The target is a globin-coupled methyl-accepting chemotaxis protein from Roseobacteraceae.

Target sequence: MLAVKQISLVRNDFRRLAPVRPEMFKRFYERLFEIAPHTRDLYSESLTEEAIRVNGLLEIAFLSLDHPQAMFATLHTLGRDFSGFGIWETQSDLVVDLLVEVFAEFGGEDWGTELEKAWHSVLSFIAQGMKEGVVPKGAIA

Starting nanobody binder, numbered sequentially along the chain: EVQLVESGGGLVQPGGSLRLSCAASGFFVRLRGMSWVRQAPGKGLEWIGRIDPYGDTDYNPSLESLVTISRDNSKNTLYLQMNSLRAEDTATYYCARGTFHFEGEEFYYGMDVWGQGTTVTVSS

Predicted structure:
């Protein structure tokens, strides 16, 4: 279960990152393609468009954490809407871990063990909720 | 996607030492809890120990003086150092990744990814 403190830490840090988010998310994709070169085939040619998409995904996901009644439905919808667009469905562990590393790269003096754990926990929770929204068998979800 | 591959097993004499490696891909070992487990022929699984994201280790008390778990985060690799090996340490050694999952309001800790194992035989 996510602690309220962890959610607050992550939101405050994400707000702080606003001026650098375009560069930060482009860095994420650059590192992704270095680590898993086969993933390059899954994306459009524009990293700027992909950075906007991942930023939008995270903004919606973070808003949903305030609304527990609708939270899982929102995460499930994000999983379905982003299914087939990149690696979120099949390599979410790599995506989560790489996002944490990239956020640390841009984290400045405020980055420490507690914030890193909070980011990892929150992103892992979001990724798990998105994966649950993608139904792998014939059941209609 | 997520894979753990153990290596370094083989034949070793009683009293000897051995270091096992576990190469990880599809995630970063620095950010996850990692464990070593072994299975002697015909026996059940025996937990050896774990290392958490902060580098803190926790061991099976019966093995604590004989083993050391470490990692090299730049190589995304987990290690098990074993000393003073005896015949009863003959086993297949597995690395495993720790995970938590939610079931209602409860956390459960388990191991969600396992390697195929590396066999250590202690024999003269």
């Amino acid at each position: 279960m996510l602690a309220v403190k962890q959610i607050s830490l992550v939101r405050n840090d994400f707000r702080r990152l606003a001026p650098v988010r375009p560069e930060m998310f482009k860095r994420f994709y650059e590192r992704l393609f270095e680590i898993a070169p086969h993933t390059r085939d899954l994306y459009s040619e524009s990293l700027t468009e992909e950075a906007i998409r991942v930023n939008g995904l995270l903004e919606i996901a973070f808003l949903s954490l305030d609304h527990p009644q609708a939270m899982f439905a929102t995460l499930h919808t994000l999983g379905r809407d982003f299914s087939g667009f990149g690696i979120w469905e099949t390599q979410s562990d790599l995506v989560v871990d790489l996002l944490v590393e990239v956020f640390a790269e841009f984290g400045g003096e405020d980055w420490g063990t507690e914030l890193e754990k909070a980011w990892h926990s929150v992103l892992s929770f979001i990724a798990q909720g998105m994966k649950e929204g993608v139904v792998p068998k014939g059941a209609i979800a | 996607e997520v894979q753990l591959v153990e290596s370094g097993g083989g034949l070793v004499q009683p009293g000897g030492s051995l270091r096992l490696s576990c190469a990880a891909s599809g995630f970063f070992v620095r950010l996850r809890g990692m464990s070593w487990v072994r299975q002697a022929p015909g026996k059940g699984l025996e937990w050896i120990g774990r290392i958490d994201p902060y580098g803190d280790t926790d061991y099976n008390p019966s093995l604590e003086s004989l083993v050391t778990i470490s990692r090299d985060n730049s190589k995304n690799t987990l290690y098990l150092q074993m000393n003073s090996l005896r015949a009863e340490d003959t086993a297949t050694y597995y690395c495993a990744r720790g995970t938590f999952h939610f079931e209602g309001e409860e956390f459960y800790y388990g191991m969600d990814v396992w390697g195929q194992g590396t066999t250590v035989t202690v024999s003269s």

All structures and outcomes here are computational predictions, evaluated at the interface, rather than measurements.

## Mutant 1: Phe102Tyr

Phe102, in the binder's CDR3, rests against target Met1 and Phe125, and Phe102Tyr adds a hydroxyl to its ring. The mutant is predicted to bind better and becomes the current lead. Tyr102 only grazes target Met1 and Gln6, so the contacts do not explain the gain.

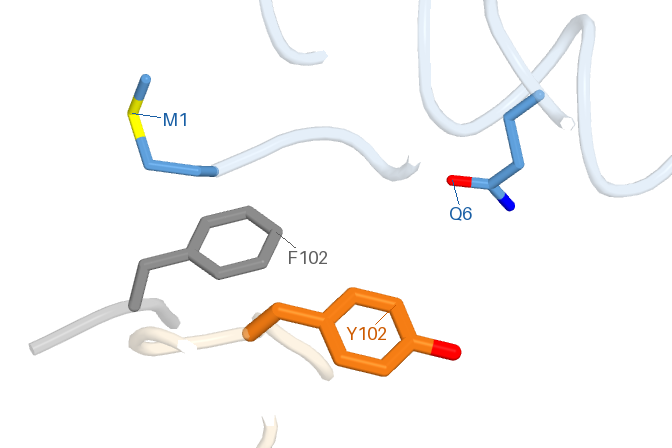
Phe102Tyr, with the old side chain in gray, the new one in orange, and target Met1 and Gln6 in blue. Only one of the repeated predictions is pictured each time, with dashes for its possible hydrogen bonds; the description keeps to bonds found in a majority of the models.

## Mutant 2: Three CDR3 swaps

Gly98Asp and Glu105Leu alter binder residues with no stable target contact, while Tyr102Phe changes the ring near target Met1 and Gln6. By the model, this mutant is far less likely to bind than the current lead. It cannot be placed reliably on the target, so there are no contacts to show which swap is responsible.

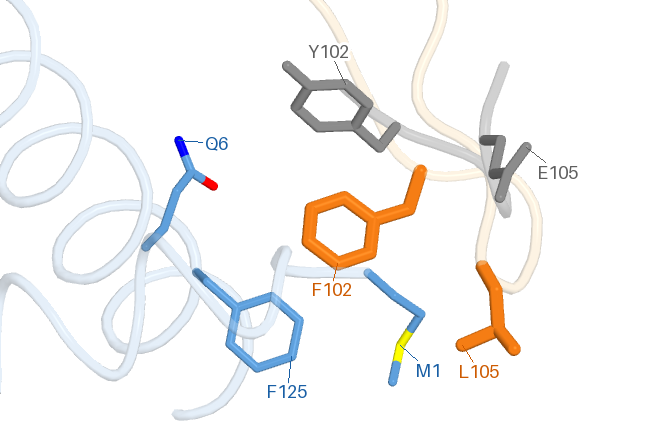
Tyr102Phe and Glu105Leu overlaid on the earlier pose, with target Met1, Gln6 and Phe125.

## Mutant 3: Swaps in all three CDRs

Gly26Ser, Arg30Met and Tyr54Leu accompany Tyr102Phe. In CDR1, Gly26 shares a backbone hydrogen bond with target Leu94, and Arg30 forms salt bridges with target Glu101 and Glu116. Tyr54 in CDR2 lies against target Thr113.

Predicted binding is far worse, and the lead is unchanged. No dependable pose emerges. Losing the arginine's charge or the Tyr54 ring could each contribute.

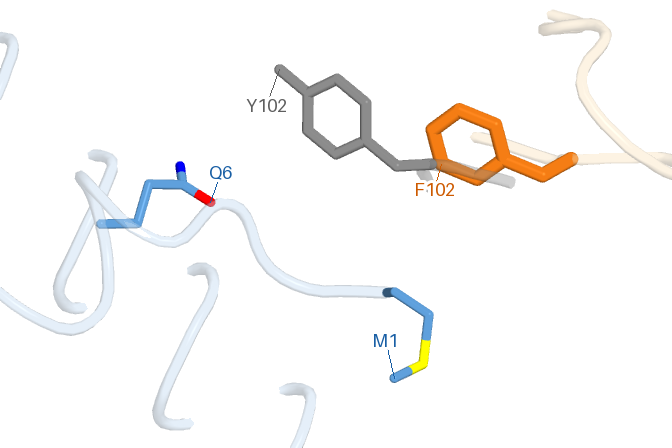
Tyr102Phe overlaid on the earlier pose, with target Met1 and Gln6.

## Mutant 4: Positions 98, 100 and 107

Gly98Glu, Phe100Thr and Phe107Pro replace CDR3 residues that make no consistent target contact in the current lead. The combination is predicted to be helpful, and all three swaps are carried forward.

Thr100 brushes target His120 and Ser124, while Glu98 and Pro107 find no steady partner. Binder Tyr102 now packs against target Ser121 and Phe125, suggesting that the swaps reposition the loop.

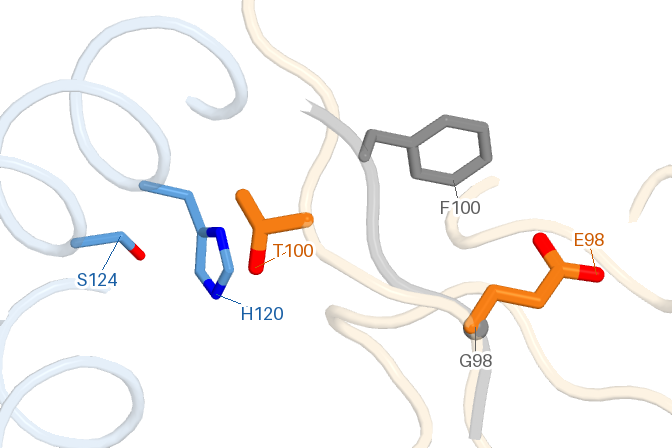
Phe100Thr and Gly98Glu, with target His120 and Ser124.

## Mutant 5: Positions 30, 54 and 102

Arg30Leu removes the charge paired with target Glu101 and Glu116, Tyr54Pro the ring on target Thr113, and Tyr102Asn the ring against target Leu2, Ser121 and Phe125. The mutant is predicted to bind far worse and is set aside. The model finds no convincing placement, plausibly because all three loops lose a contacting side chain at once.

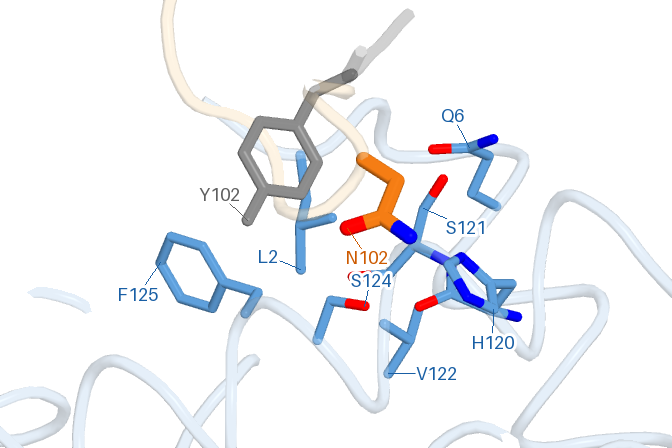
Tyr102Asn overlaid on the earlier pose, with target residues including Leu2, Ser121 and Phe125.

## Mutant 6: Positions 31, 32, 97 and 103

The swaps are Leu31Tyr, Arg32Lys, Arg97Phe and Glu103Asp. In CDR1, Leu31 sits among target Asp97, Val100, Glu116 and His120, and Arg32 forms salt bridges with target Asp93 and Asp97 while leaning on His120. In CDR3, Arg97 also pairs with target Asp93, and Glu103 skims target Met1 and Ala3.

Together they are predicted to be very harmful, and none is kept. The pose becomes uncertain. Crowding at binder position 31 and weaker pairing with the target aspartates are possible causes.

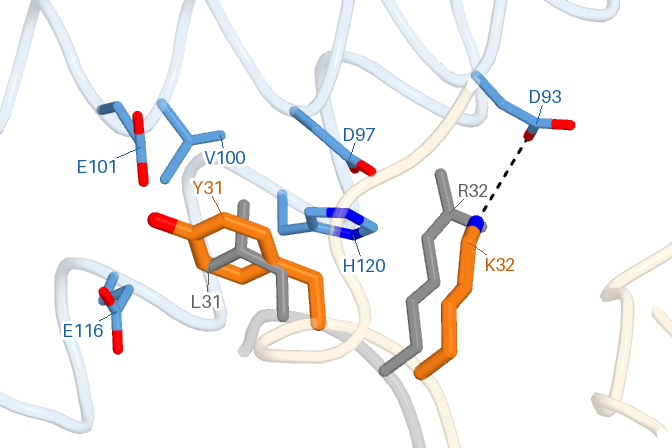
Leu31Tyr and Arg32Lys, with target Asp93, Asp97, Val100, Glu101, Glu116 and His120.

## Mutant 7: Positions 30, 32, 54 and 103

Arg30Lys and Arg32Asp replace the salt-bridging CDR1 arginines, Tyr54Asp the ring on target Thr113, and Glu103Tyr a residue grazing the target's N-terminus. Binding is far less likely by the model, so the current lead stands. No reliable complex is predicted, perhaps because the new aspartates are repelled by this acidic face of the target.

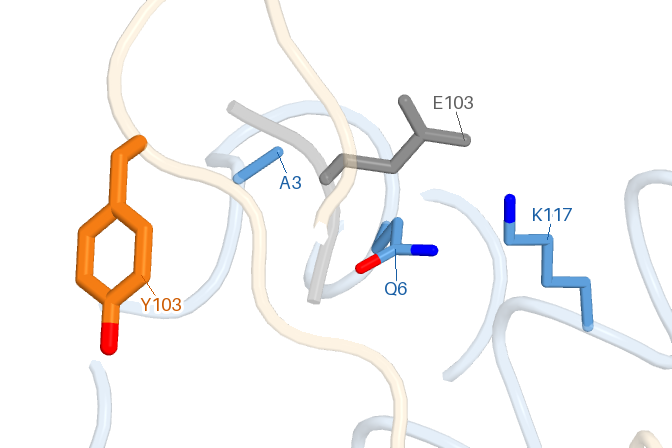
Glu103Tyr overlaid on the earlier pose, with target Ala3, Gln6 and Lys117.

## Mutant 8: Thr100Phe

Thr100Phe restores the starting residue where the binder's threonine lightly touches target His120 and Ser124. The swap is predicted to be harmful and is dropped. Phe100 makes no stable contact, and binder Tyr102 exchanges its packing on target Ser121 for Met1. In this version of the loop, the smaller threonine appears to help seat Tyr102.

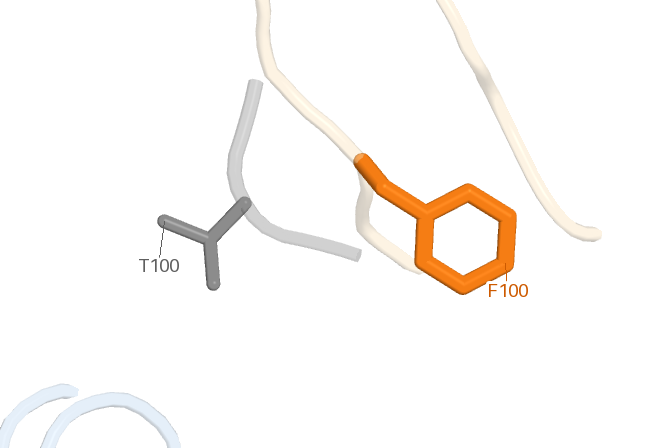
Thr100Phe, with no target residue close enough to be drawn.

## Mutant 9: Arg30His

Arg30His shortens the binder side chain that bridges target Glu101 and Glu116. This mutant is predicted to bind far worse, and Arg30 stays.

His30 touches and hydrogen-bonds to target Glu101, but both salt bridges disappear, as does the packing of binder Arg32 on target His120. Histidine, mostly uncharged at neutral pH, probably lacks both the charge and the reach to hold the two glutamates.

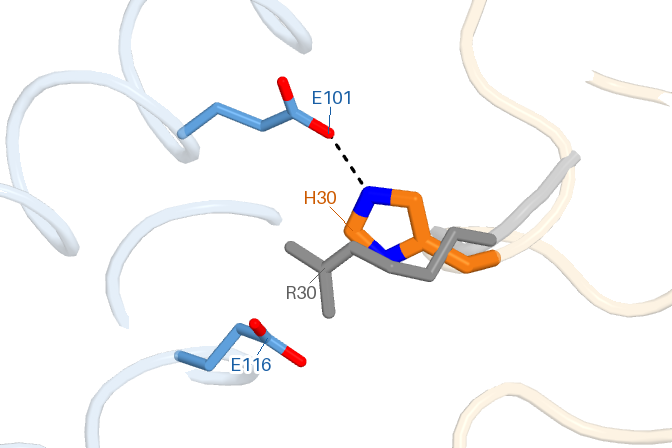
Arg30His, with target Glu101 and Glu116.

## Mutant 10: Positions 31, 55, 100 and 102

Leu31Phe enlarges the residue on target Val100, and Gly55Pro alters a CDR2 position without steady contacts. Thr100Phe and Tyr102Phe change residues near target His120 and against target Phe125, respectively. The model makes this mutant far less likely to bind, and it is discarded.

Phe31 keeps the leucine's contacts and adds target Glu101, and binder Tyr54 gains a hydrogen bond to target Lys117. However, neither Phe100 nor Phe102 holds on to the target, so lost CDR3 packing may outweigh those additions.

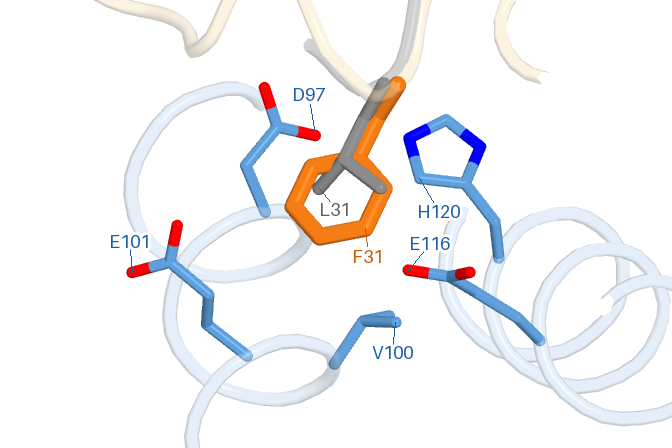
Leu31Phe, with target Asp97, Val100, Glu101, Glu116 and His120.

## Mutant 11: Three CDR1 swaps

Gly26Pro, Phe28Tyr and Arg32Glu come together. Gly26 bonds to the target's Leu94 backbone, and Arg32 pairs with target Asp93 and Asp97. Phe28 nestles among target Ile35, Leu94, Asp97, Leu98 and Glu101, with a backbone hydrogen bond to Asp97.

The set is predicted to be very harmful and is not adopted. No trustworthy pose remains. Each swap offers a possible reason: proline lacks a backbone NH, tyrosine brings a hydroxyl to a largely hydrophobic patch, and glutamate faces like charges.

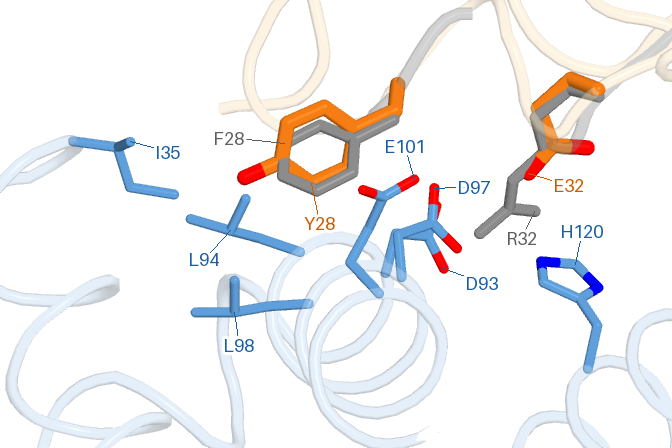
Phe28Tyr and Arg32Glu overlaid on the earlier pose, with target residues including Ile35, Asp93, Leu94 and Asp97.

## Mutant 12: Four CDR3 swaps

This mutant combines Arg97Lys, Thr100Phe, Tyr102Phe and Glu105Leu. Beforehand, Arg97 pairs with target Asp93, Thr100 grazes target His120 and Ser124, Tyr102 contacts target Leu2, Ser121 and Phe125, and Glu105 has no steady partner. It is predicted to bind better and becomes the current lead.

Lys97 keeps the salt bridge, and Phe100 packs against target His120 and Ser124. Phe102 lies on target Ser124, Phe125 and Gln128, with a backbone hydrogen bond to Gln128. Leu105 touches target Phe125 and bonds backbone to backbone with Leu2. Binder Pro107 reaches target Met1, though binder Asp112 comes near the like-charged target Asp93.

The broader hydrophobic packing probably explains the gain. Since Thr100Phe alone is predicted to be harmful in mutant 8, its effect seems to depend on the rest of the loop.

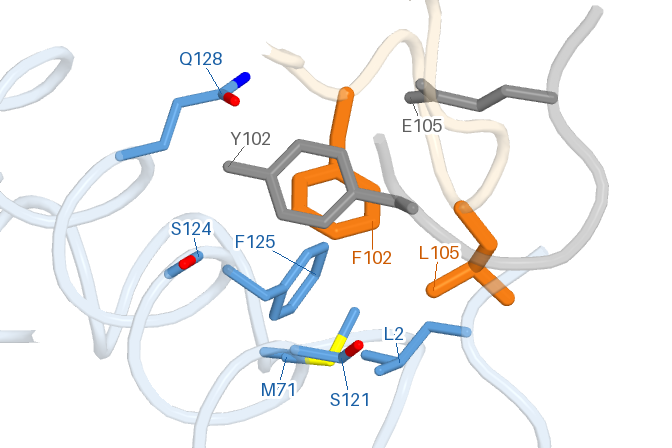
Tyr102Phe and Glu105Leu, with target Leu2, Met71, Ser121, Ser124, Phe125 and Gln128.

## Mutant 13: Tyr54Met

Tyr54Met replaces the CDR2 ring on target Thr113 with a flexible chain. Predicted binding is far worse, so the tyrosine is retained. This swap alone leaves the model unable to settle on a pose. The flat ring or its hydroxyl may matter, although the modest contact does not explain so large a loss.

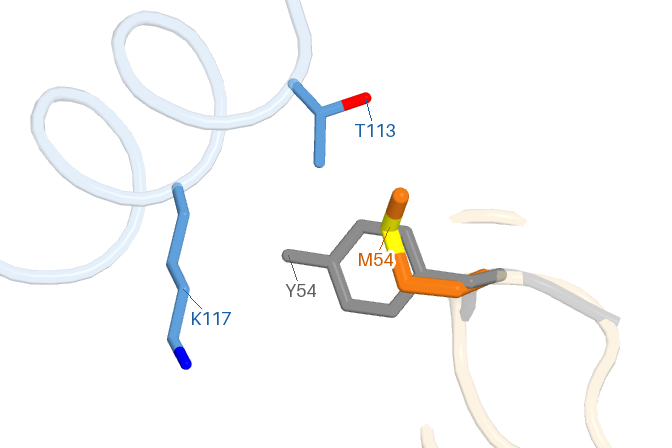
Tyr54Met overlaid on the earlier pose, with target Thr113 and Lys117.

## Mutant 14: Leu105Phe

Binder Leu105 touches target Phe125 and hydrogen-bonds to the Leu2 backbone. Leu105Phe is predicted to be harmless but no real improvement, and the lead keeps leucine. Phe105 preserves both interactions and also reaches target Pro68 and Met71, which suggests there is room for a ring but little reward for it.

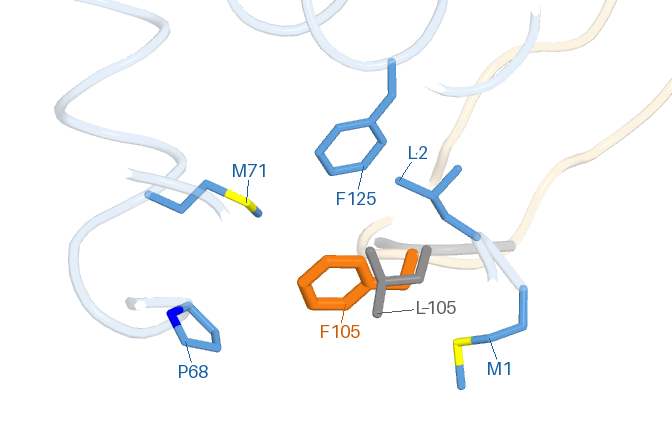
Leu105Phe, with target Met1, Leu2, Pro68, Met71 and Phe125.

## Mutant 15: Positions 27, 54, 102 and 107

Phe27Tyr changes a CDR1 residue that skims target Asp93, Leu94 and Asp97, and Tyr54Ala removes the ring on target Thr113. Phe102Tyr and Pro107Val alter residues resting on target Phe125 and Met1, respectively.

The mutant is far less likely to bind, by the model, and is set aside. Its placement is unresolved. Given mutant 13, losing Tyr54 is a plausible cause, though the other swaps may contribute.

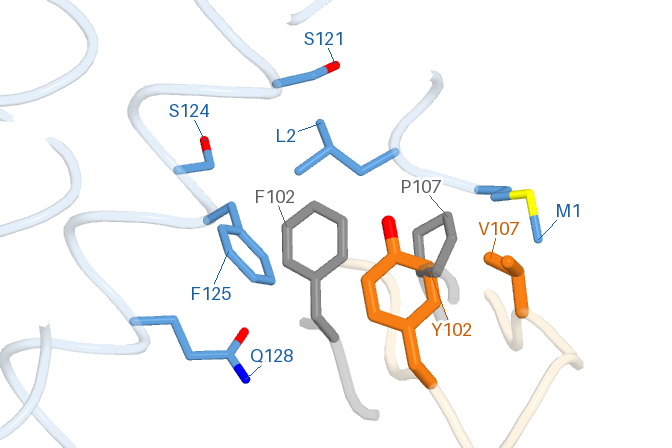
Phe102Tyr and Pro107Val overlaid on the earlier pose, with target residues including Met1, Phe125 and Gln128.

## Mutant 16: Val29Phe

Val29Phe enlarges a CDR1 residue with no stable target contact. The swap is predicted to be helpful and joins the current lead.

Phe29 has no steady contact either, but others shift. Binder Leu31 trades target His120 for Glu101, binder Tyr54 hydrogen-bonds to target Glu116, and binder Thr99 does so to target Asp93. The backbone hydrogen bonds of binder Gly26 and Phe28 are lost. The effect is probably indirect, through a change in the shape of CDR1.

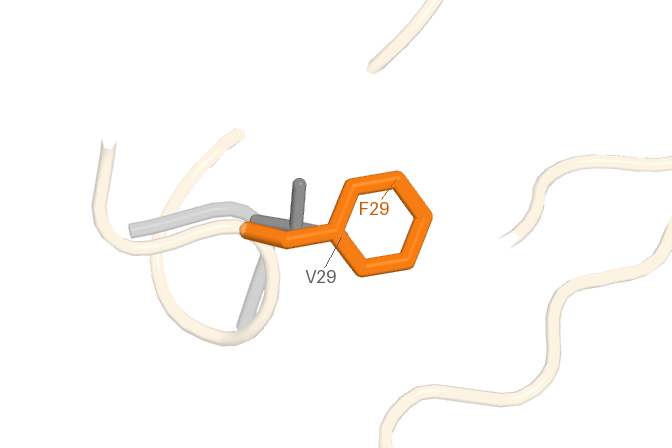
Val29Phe, with no target residue near enough to be drawn.

## Mutant 17: Leu105Tyr

Leu105Tyr replaces the binder leucine now touching target Met1 and Phe125 and bonded to the Leu2 backbone. Predicted binding is about the same, and leucine stays. Tyr105 keeps the hydrogen bond and packs against target Leu2, Met71 and Phe125. Leucine, phenylalanine and tyrosine may perform alike because all preserve that bond and the Phe125 contact.

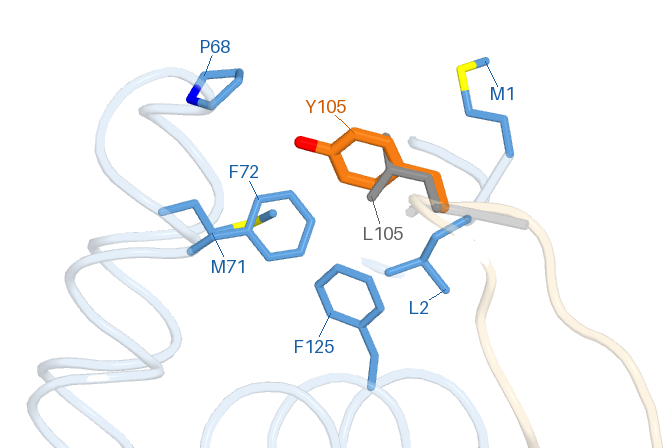
Leu105Tyr, with target Met1, Leu2, Pro68, Met71, Phe72 and Phe125.

## Mutant 18: Positions 32, 97, 100 and 101

The swaps are Arg32Gln, Lys97Arg, Phe100Thr and His101Tyr. Arg32 engages target Asp93, Asp97 and His120, and Lys97 pairs with target Asp93. Phe100 covers target His120, Ser121 and Ser124, while His101 grazes target Gln128. The mutant is predicted to bind far worse, leaving the lead unchanged.

Arg97 and Tyr101 make the same contacts as their predecessors. Gln32 has only a hydrogen bond to target Asp97, Thr100 has no steady contact, and binder Thr99 loses its bond to target Asp93. The missing salt bridges and ring packing are the likeliest causes.

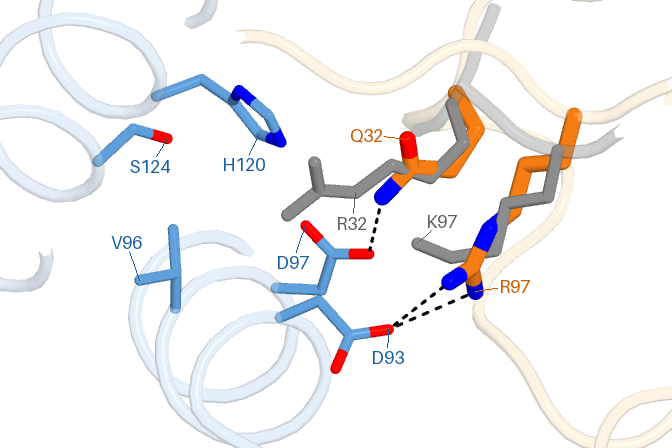
Arg32Gln and Lys97Arg, with target Asp93, Val96, Asp97, His120 and Ser124.

## The resulting design

Mutant 16 is the best overall and is predicted to bind far better than the start, with a confidently modelled interface. It differs from the start by Val29Phe, Arg97Lys, Gly98Glu, Glu105Leu and Phe107Pro.

Final sequence: EVQLVESGGGLVQPGGSLRLSCAASGFFFRLRGMSWVRQAPGKGLEWIGRIDPYGDTDYNPSLESLVTISRDNSKNTLYLQMNSLRAEDTATYYCAKETFHFEGLEPYYGMDVWGQGTTVTVSS

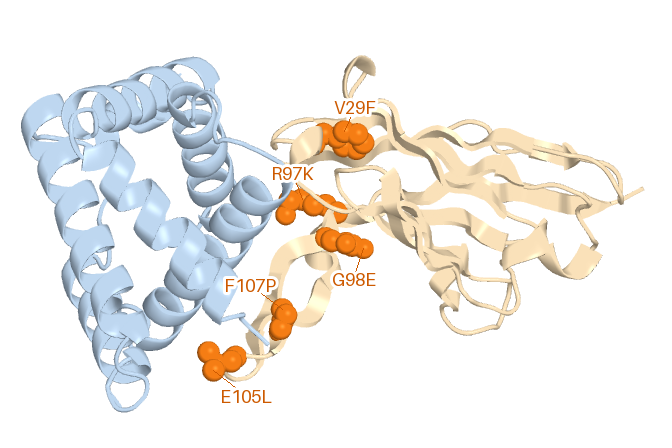
The final complex, with the target in pale blue, the binder in pale orange and side chains that differ from the start as orange spheres.

## What the target wants from a binder

The predictions favor long, positive side chains facing the target's acidic helices: binder Arg30 for target Glu101 and Glu116, Arg32 for target Asp93 and Asp97, and lysine or arginine at binder position 97 for target Asp93. Alongside them, binder Phe28 covers target Ile35, Leu94 and Leu98, Leu31 meets target Val100, and Tyr54 rests on target Thr113 and Lys117. Phenylalanine at binder position 29 appears to help indirectly.

In CDR3, they favor a hydrophobic set of Phe100, Phe102, Leu105 and Pro107, spread over the target's N-terminus and its helix from His120 to Gln128. The preferences at binder positions 100 and 102 seem to depend on the surrounding loop, while 105 accepts leucine, phenylalanine or tyrosine.

The clearest changes to avoid are replacing binder Arg30 or Tyr54, where single swaps are predicted to be very harmful. Combined swaps also argue against neutralizing or reversing the charge of Arg32, or pulling the CDR3 rings away from the target.